Engineer: What surface does this minibinder cover? The target is a cyclase from Actinomycetota, possibly a single domain of it.

Target sequence: MHGSATVQMDAPAGTVWSLITDVTQIGRFSPETFEAEWLDDATEPVDGVRFRGHVKRNEKGPIYWTTYTVTECEPSAVFAFAVRSRPFGLPIMPRNNVQLTWRYTLAPGTGGGATVTESFQLDDIPAMRLYWRLLGWLRGPRMRRDMVRTLTAIKAVVES

Starting binder: MTVFERLAAEFRKNDFTEKQVRERLKAFGEEIIDDPAEIEVGQVLEFENPDTGNIVRFTIEAA

Predicted structure:
Amino acid sequence: MHGSATVQMDAPAGTVWSLITDVTQIGRFSPETFEAEWLDDATEPVDGVRFRGHVKRNEKGPIYWTTYTVTECEPSAVFAFAVRSRPFGLPIMPRNNVQLTWRYTLAPGTGGGATVTESFQLDDIPAMRLYWRLLGWLRGPRMRRDMVRTLTAIKAVVES
Amino acid sequence: MTVFERLAAEFRKNDFTEKQVRERLKAFGEEIIDDPAEIEVGQVLEFENPDTGNIVRFTIEAA
């Protein structure tokens, strides 16, 4: 299961990449993650390092820390990270780990700007296929809107 | 005892009204459905009581 959204930004790809990979700045553009920090004495984005985000997704929902692992990092071009966890609370969810990967891809645009794509990929396992079959008609459009919202917030920051 | 029943008990211990308990459990259930890979066993969840400022800290356990 996957989806993506693309936004044009009037800022160089390197500027955009520097913002999104500095996890301490995530609160400037994320509607859900209000702070984040590198883990394991990491100070920069490299493959395999971890960071955690402090998340509040819903007004009445929980506040919690989510740990992410950087899976791909190419200066000015790619930043990807994943959460791998054992889902719970749904009657049909497996107790096996499931991975959700977020990926930012940046390309130079006209006029010194950048074309920025955010994408997600959820593990293609039977339980996740069933989840997507039952809820994907509702969740798919919503996830796309959320990606556009995030990219638009990034755009606002880098163009300010 | 389900994770929802355990969480409700913690809310009641921390002066959440029954209306607040229902609202928080509903939001928690929606969070699980919306973000299936982001909440996991071992996760510590925090909920703040809007009236008192009390914070419920709840650790997700394996069923």

Analyst: It covers a strand edge, neighbouring loops and a helical flank, where positive charges border hydrophobic patches. All structures and outcomes here come from computation, not measurement. In each contact, I name the binder residue first and its target partners second.

Engineer: Binder P36 touches target Y131, A37 hydrogen-bonds to S85, and E38 engages R57 and Y68. Will the target be bound less tightly after P36M, A37L and E38L?

Analyst: No, about as tightly, by prediction. M36 adds L90, and L37 reaches P87, L100, L122 and M128. L38 trades its polar bonds for V83, so new packing may offset lost electrostatics.

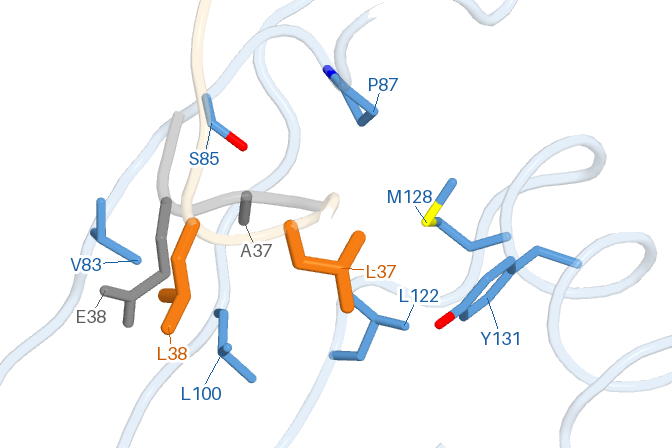
E38L and A37L near target V83, L100 and M128, with old side chains gray, new ones orange and target residues blue. Dashes in these pictures mark polar contacts in a single prediction; the description keeps to bonds found in a majority of the models.

Engineer: I32 rests on target F88 and L90, and E46 pairs backbones with I63. Is I32T with E46Q a gain-of-binding candidate?

Analyst: No, it is predicted to be neutral. T32 retains only F88. Q46 keeps the pairing, which needs no particular side chain.

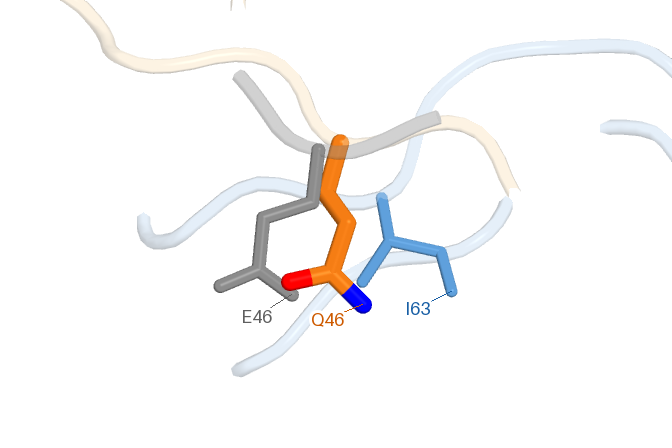
E46Q beside target I63.

Engineer: How is recognition affected by I32W and E46F, at those same contacts, plus A63Y, where alanine has no steady partner?

Analyst: Modelled recognition is essentially the same. W32 hydrogen-bonds to the F88 backbone and trades L90 for G89, F46 stays paired, and Y63 touches P91. This target loop seems to accommodate bulk without rewarding it.

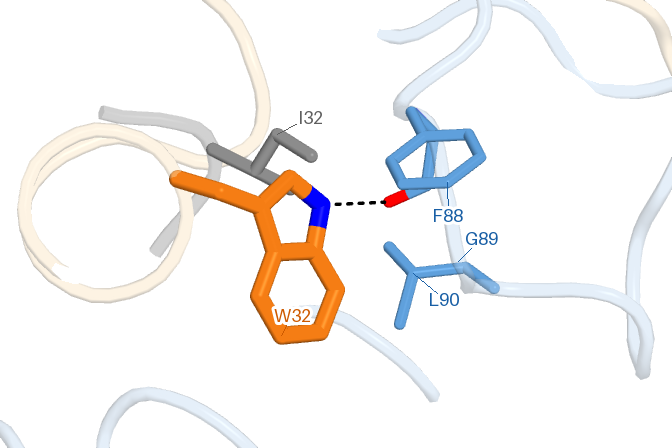
I32W with target F88, G89 and L90.

Engineer: F28 leans on target F88, and E46 pairs with I63. Does F28D with E46K enhance affinity over the best design so far?

Analyst: No, predicted affinity falls sharply, and no reliable binding arrangement emerges. A charge beside the hydrophobic F88 ring may be costly, though neither change is isolated.

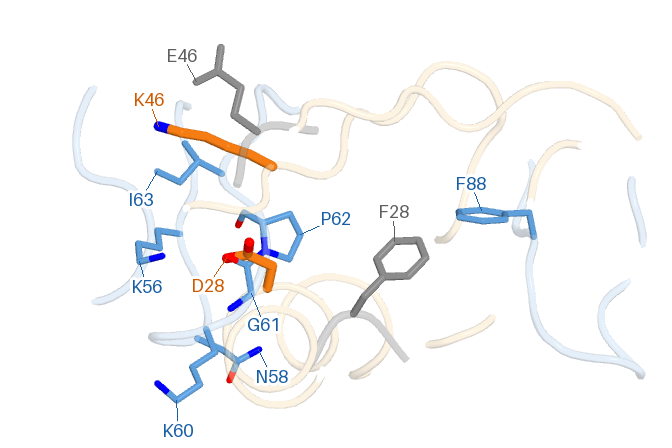
F28D and E46K laid onto the earlier pose, near target K60, I63 and F88.

Engineer: Will binding loosen with F28D, I32V and A37V? The old residues contact target F88, F88 and L90, and S85, respectively.

Analyst: Yes, predicted binding is far weaker, again with no trustworthy placement. The shared F28D is the likeliest cause.

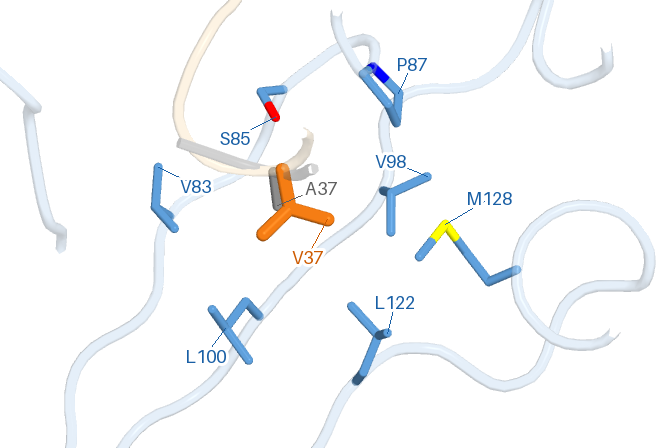
A37V among target S85, P87 and L100.

Engineer: A27 touches target K60, D35 salt-bridges R57, and E46 pairs with I63. Do A27W, D35W and E46N gain binding?

Analyst: No, they are expected to lose binding. W27 meets G61 and P62, W35 leaves R57 for M143, and N46 stays paired. Binder E31 loses its hydrogen bonds to N58 and Y64, perhaps displaced by the large rings.

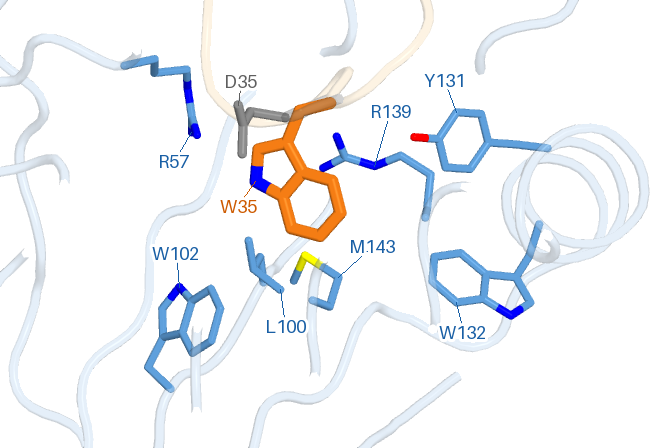
D35W with target R57 and M143.

Engineer: F28 and I32 share target F88, with I32 also on L90. What do F28L and I32M do to recognition?

Analyst: Predicted recognition hardly moves. L28 settles on P62 and M32 on F88 and G89, while binder E31 loses bonds to R57 and Y64. Position 28 apparently accepts a nonaromatic hydrophobe.

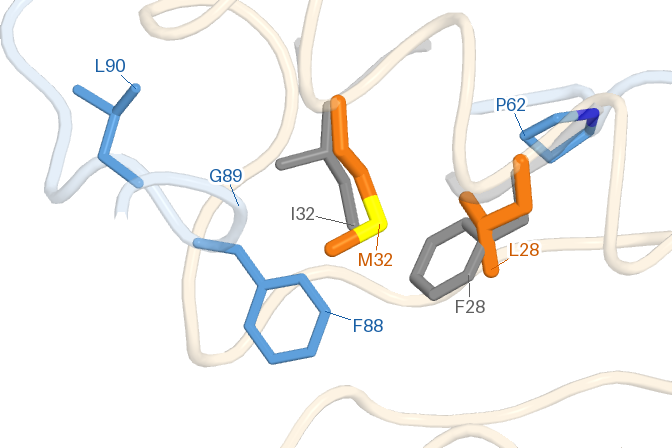
I32M and F28L near target P62, F88 and G89.

Engineer: P36 touches target Y131, while V44 only grazes I63 and Y64. Is affinity enhanced by P36F with V44L?

Analyst: No, computed affinity is comparable. F36 reaches L100, F120, W132 and M143, and L44 stays peripheral. The contacts don't explain why that packing brings no gain.

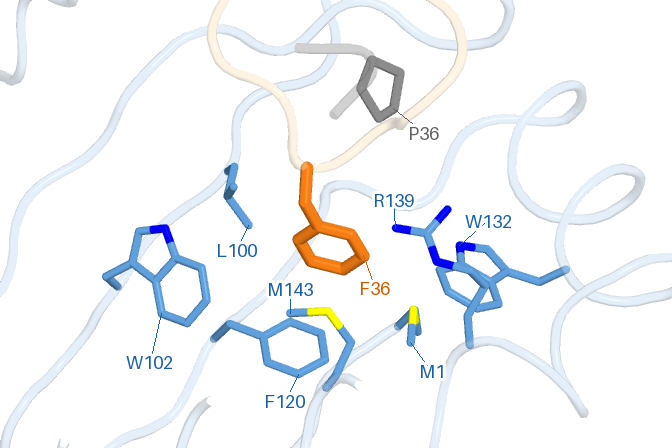
P36F near target L100, F120 and W132, with the old binder laid onto the new pose.

Engineer: Will binding weaken if P36F, at the Y131 contact, comes with E46T, opposite target I63?

Analyst: No, it is predicted to hold about level. F36 finds the same hydrophobic partners and T46 stays paired, but the binder shifts, and its V3 leaves F88. Gains and losses may cancel.

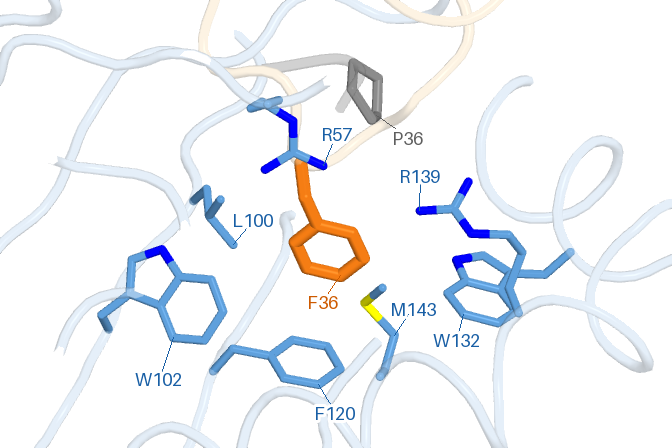
P36F near target R57, F120 and W132, with the old binder laid onto the new pose.

Engineer: E38 bonds to target R57 and Y68, and A62 brushes R86. Should E38D with A62M count as a gain?

Analyst: No, modelled binding is neutral. D38 touches Y64 and keeps the R57 salt bridge, which may suffice. M62 merely skims F88.

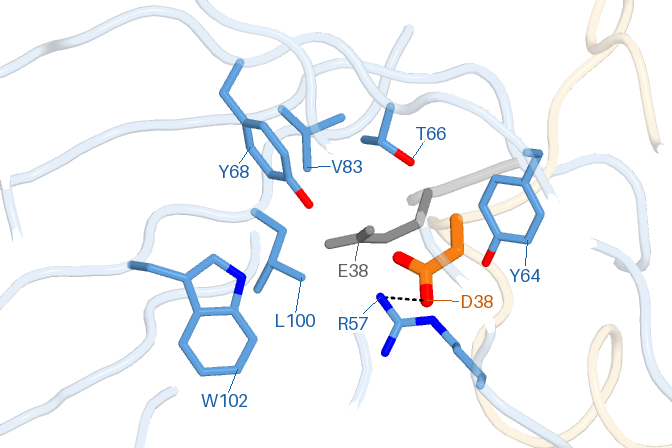
E38D with target R57, Y64 and Y68.

Engineer: R24 hydrogen-bonds to target K60, D34 engages R139 and R142, and E46 pairs with I63. How does recognition respond to R24P, D34F and E46I?

Analyst: It looks much the same in prediction. P24 nearly loses K60, but F34 lies against L138, R139 and R142, and I46 against I63, possibly compensating.

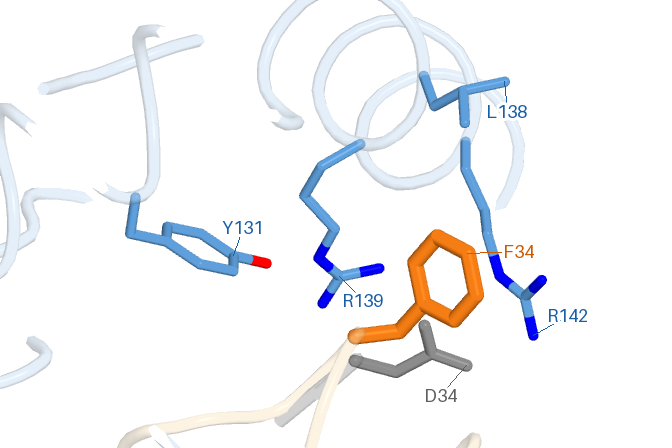
D34F against target L138, R139 and R142.

Engineer: D35 salt-bridges target R57. Does D35N alone enhance affinity?

Analyst: Yes, predicted affinity is enhanced, and this replaces the start as the best design so far. N35 hydrogen-bonds to R57, and binder I39 gains a backbone bond with F88. Neutral asparagine may ease repulsion among the binder's nearby acids while still holding the arginine.

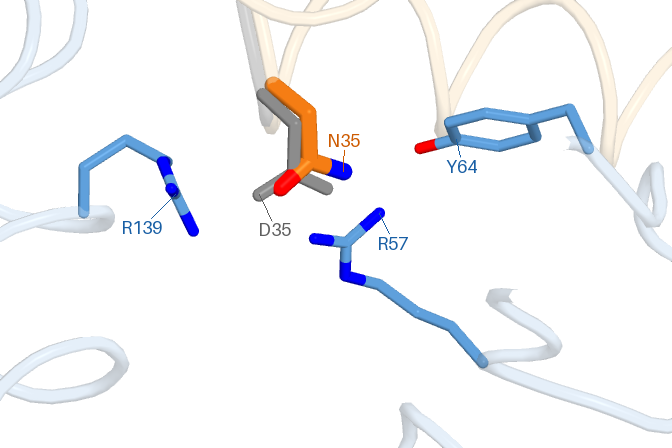
D35N near target R57, Y64 and R139.

Engineer: With N35 kept, E23 touches target K60 and the I33 backbone bonds to Y131. Will E23D and I33M loosen binding?

Analyst: No, expected binding is about equal. D23 salt-bridges K60, but binder K19 now sits near that same positive charge, perhaps cancelling the benefit. M33 preserves the backbone bond.

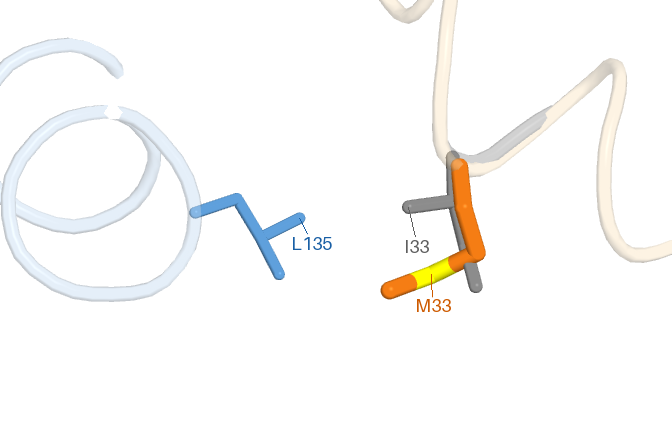
I33M beside target L135.

Engineer: R24 lies against target K60, and E40 against S85. Is R24Y with E40D a gain-of-binding candidate?

Analyst: Yes, it gains predicted binding, and both changes carry forward. Y24 stays on K60, D40 adds a hydrogen bond to the R86 backbone, and binder V41 meets R86. The shorter acid may fit this loop better, though neither change is isolated.

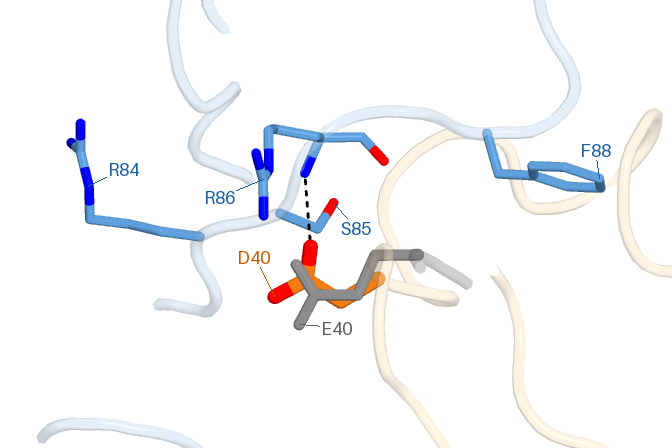
E40D with target S85 and R86.

Engineer: V3 touches target F88, Y24 touches K60, and P36 now touches M128 and Y131. How do V3I, Y24Q and P36Y affect recognition?

Analyst: Modelled recognition improves, so all three are kept. I3 stays on F88, and Q24 bonds to the K60 backbone. Y36 bonds through its backbone to S85 and nestles among M93, V98, I125 and M128, plausibly filling a hydrophobic pocket.

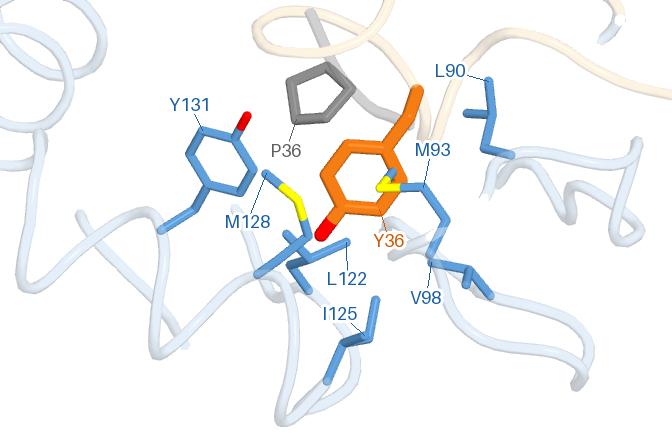
P36Y among target M93, V98, I125 and M128.

Engineer: I3 is on target F88, Y36 is in that pocket, and E48 has no stable partner. Do I3V, Y36P and E48I enhance affinity?

Analyst: No, computed affinity is diminished. V3 keeps F88 and I48 gains I63, but P36 reaches only M128 and Y131, suggesting the vacated pocket matters.

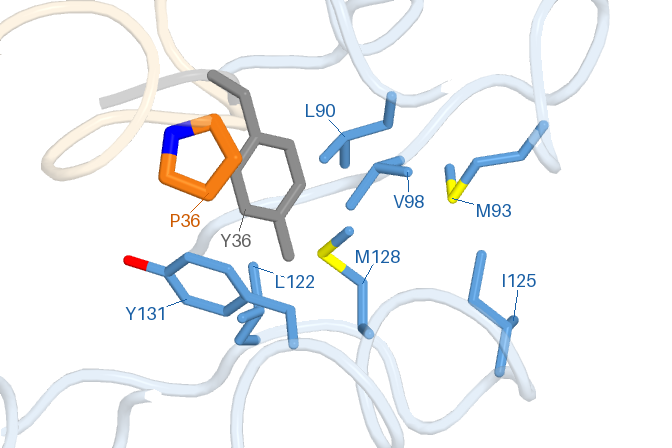
Y36P near target M93, M128 and Y131.

Engineer: D34 salt-bridges target R139 and R142, Y36 fills the pocket, and I39 touches Y64 and F88. Will D34Y, Y36P and I39L weaken binding?

Analyst: Yes, predicted binding is weaker. Y34 trades the salt bridges for packing, P36 touches only Y131, and L39 keeps F88 but loses Y64. Any of these losses could contribute.

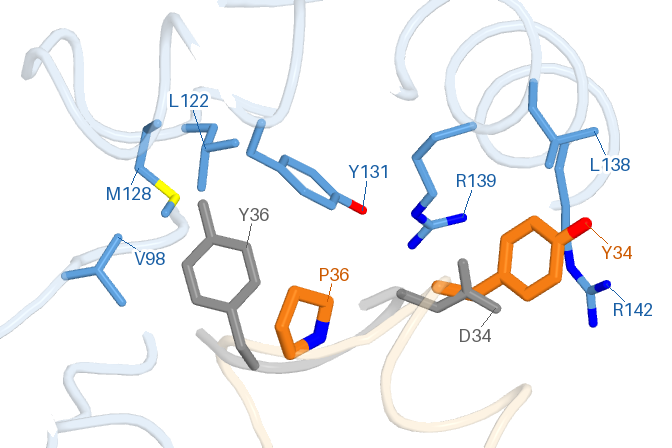
Y36P and D34Y with target Y131, R139 and R142.

Engineer: D40 now salt-bridges target R86, F47 rests on P62, and A63 contacts P87 and F88. Do D40N, F47I and A63Y gain binding?

Analyst: No, the predicted loss is large. N40 bonds to the R84 and R86 backbones but lacks the salt bridge, I47 stays on P62, and Y63 lies on F88 and G89, losing a backbone bond with P87. A weaker hold on this loop is plausible, but no single change can be blamed.

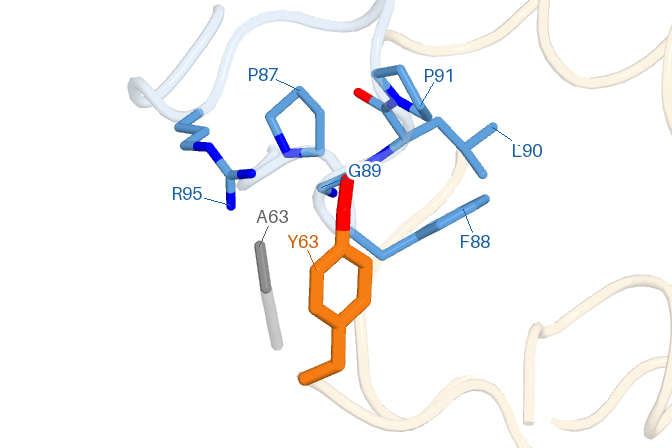
A63Y beside target P87, F88 and G89.

Engineer: Y36 contacts target S85, M93, V98, I125 and M128. What does Y36P alone do to recognition?

Analyst: Predicted recognition suffers. P36 contacts F88, M128 and Y131 but misses the rest of the pocket. This isolates tyrosine's advantage over proline, probably its reach.

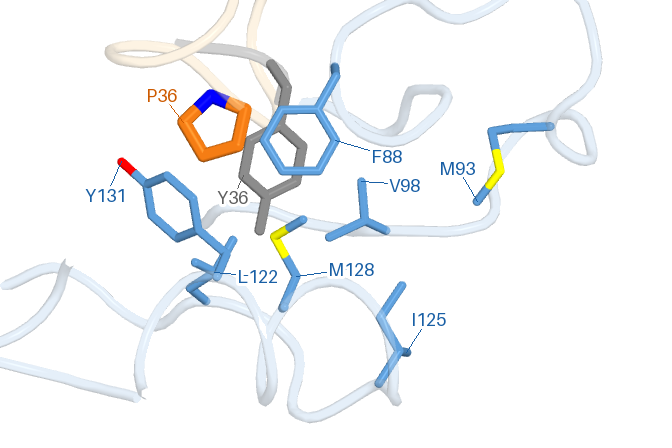
Y36P with target F88, M93, I125 and Y131.

Engineer: Which design ranks best overall?

Analyst: The one carrying V3I, R24Q, D35N, P36Y and E40D. Its predicted binding is far better than the start's, with a confidently modelled interface.

Final sequence: MTIFERLAAEFRKNDFTEKQVREQLKAFGEEIIDNYAEIDVGQVLEFENPDTGNIVRFTIEAA

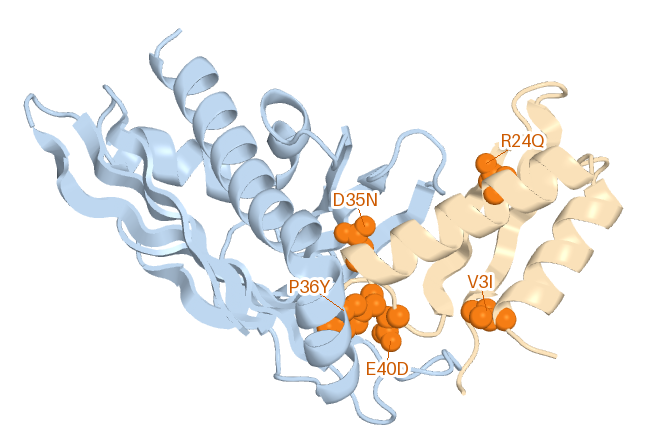
The final complex, with the target pale blue, the binder pale orange and side chains differing from the start as orange spheres.

Engineer: What does this target want from a binder?

Analyst: The predictions most directly favor tyrosine at binder position 36, reaching target M93, V98, I125 and M128, and neutral, polar asparagine at 35 beside R57. Hydrophobic bulk at 36 seems insufficient, since candidates with methionine or phenylalanine place it elsewhere without gain.

Less directly, they favor acids facing the target's arginines: D34 at R139 and R142, E38 at R57, and D40 at R86, although hydrophobic replacements at 34 and 38 appear in neutral candidates. Binder I3, I32, I39 and I60 gather around target F88, while E31 hydrogen-bonds to N58 and Y64. Position 46 pairs with I63 through its backbone and tolerates varied side chains.

The predictions argue against aspartate at 28, a return to proline at 36, the combination containing tryptophans at 27 and 35, and making D40N, F47I and A63Y together.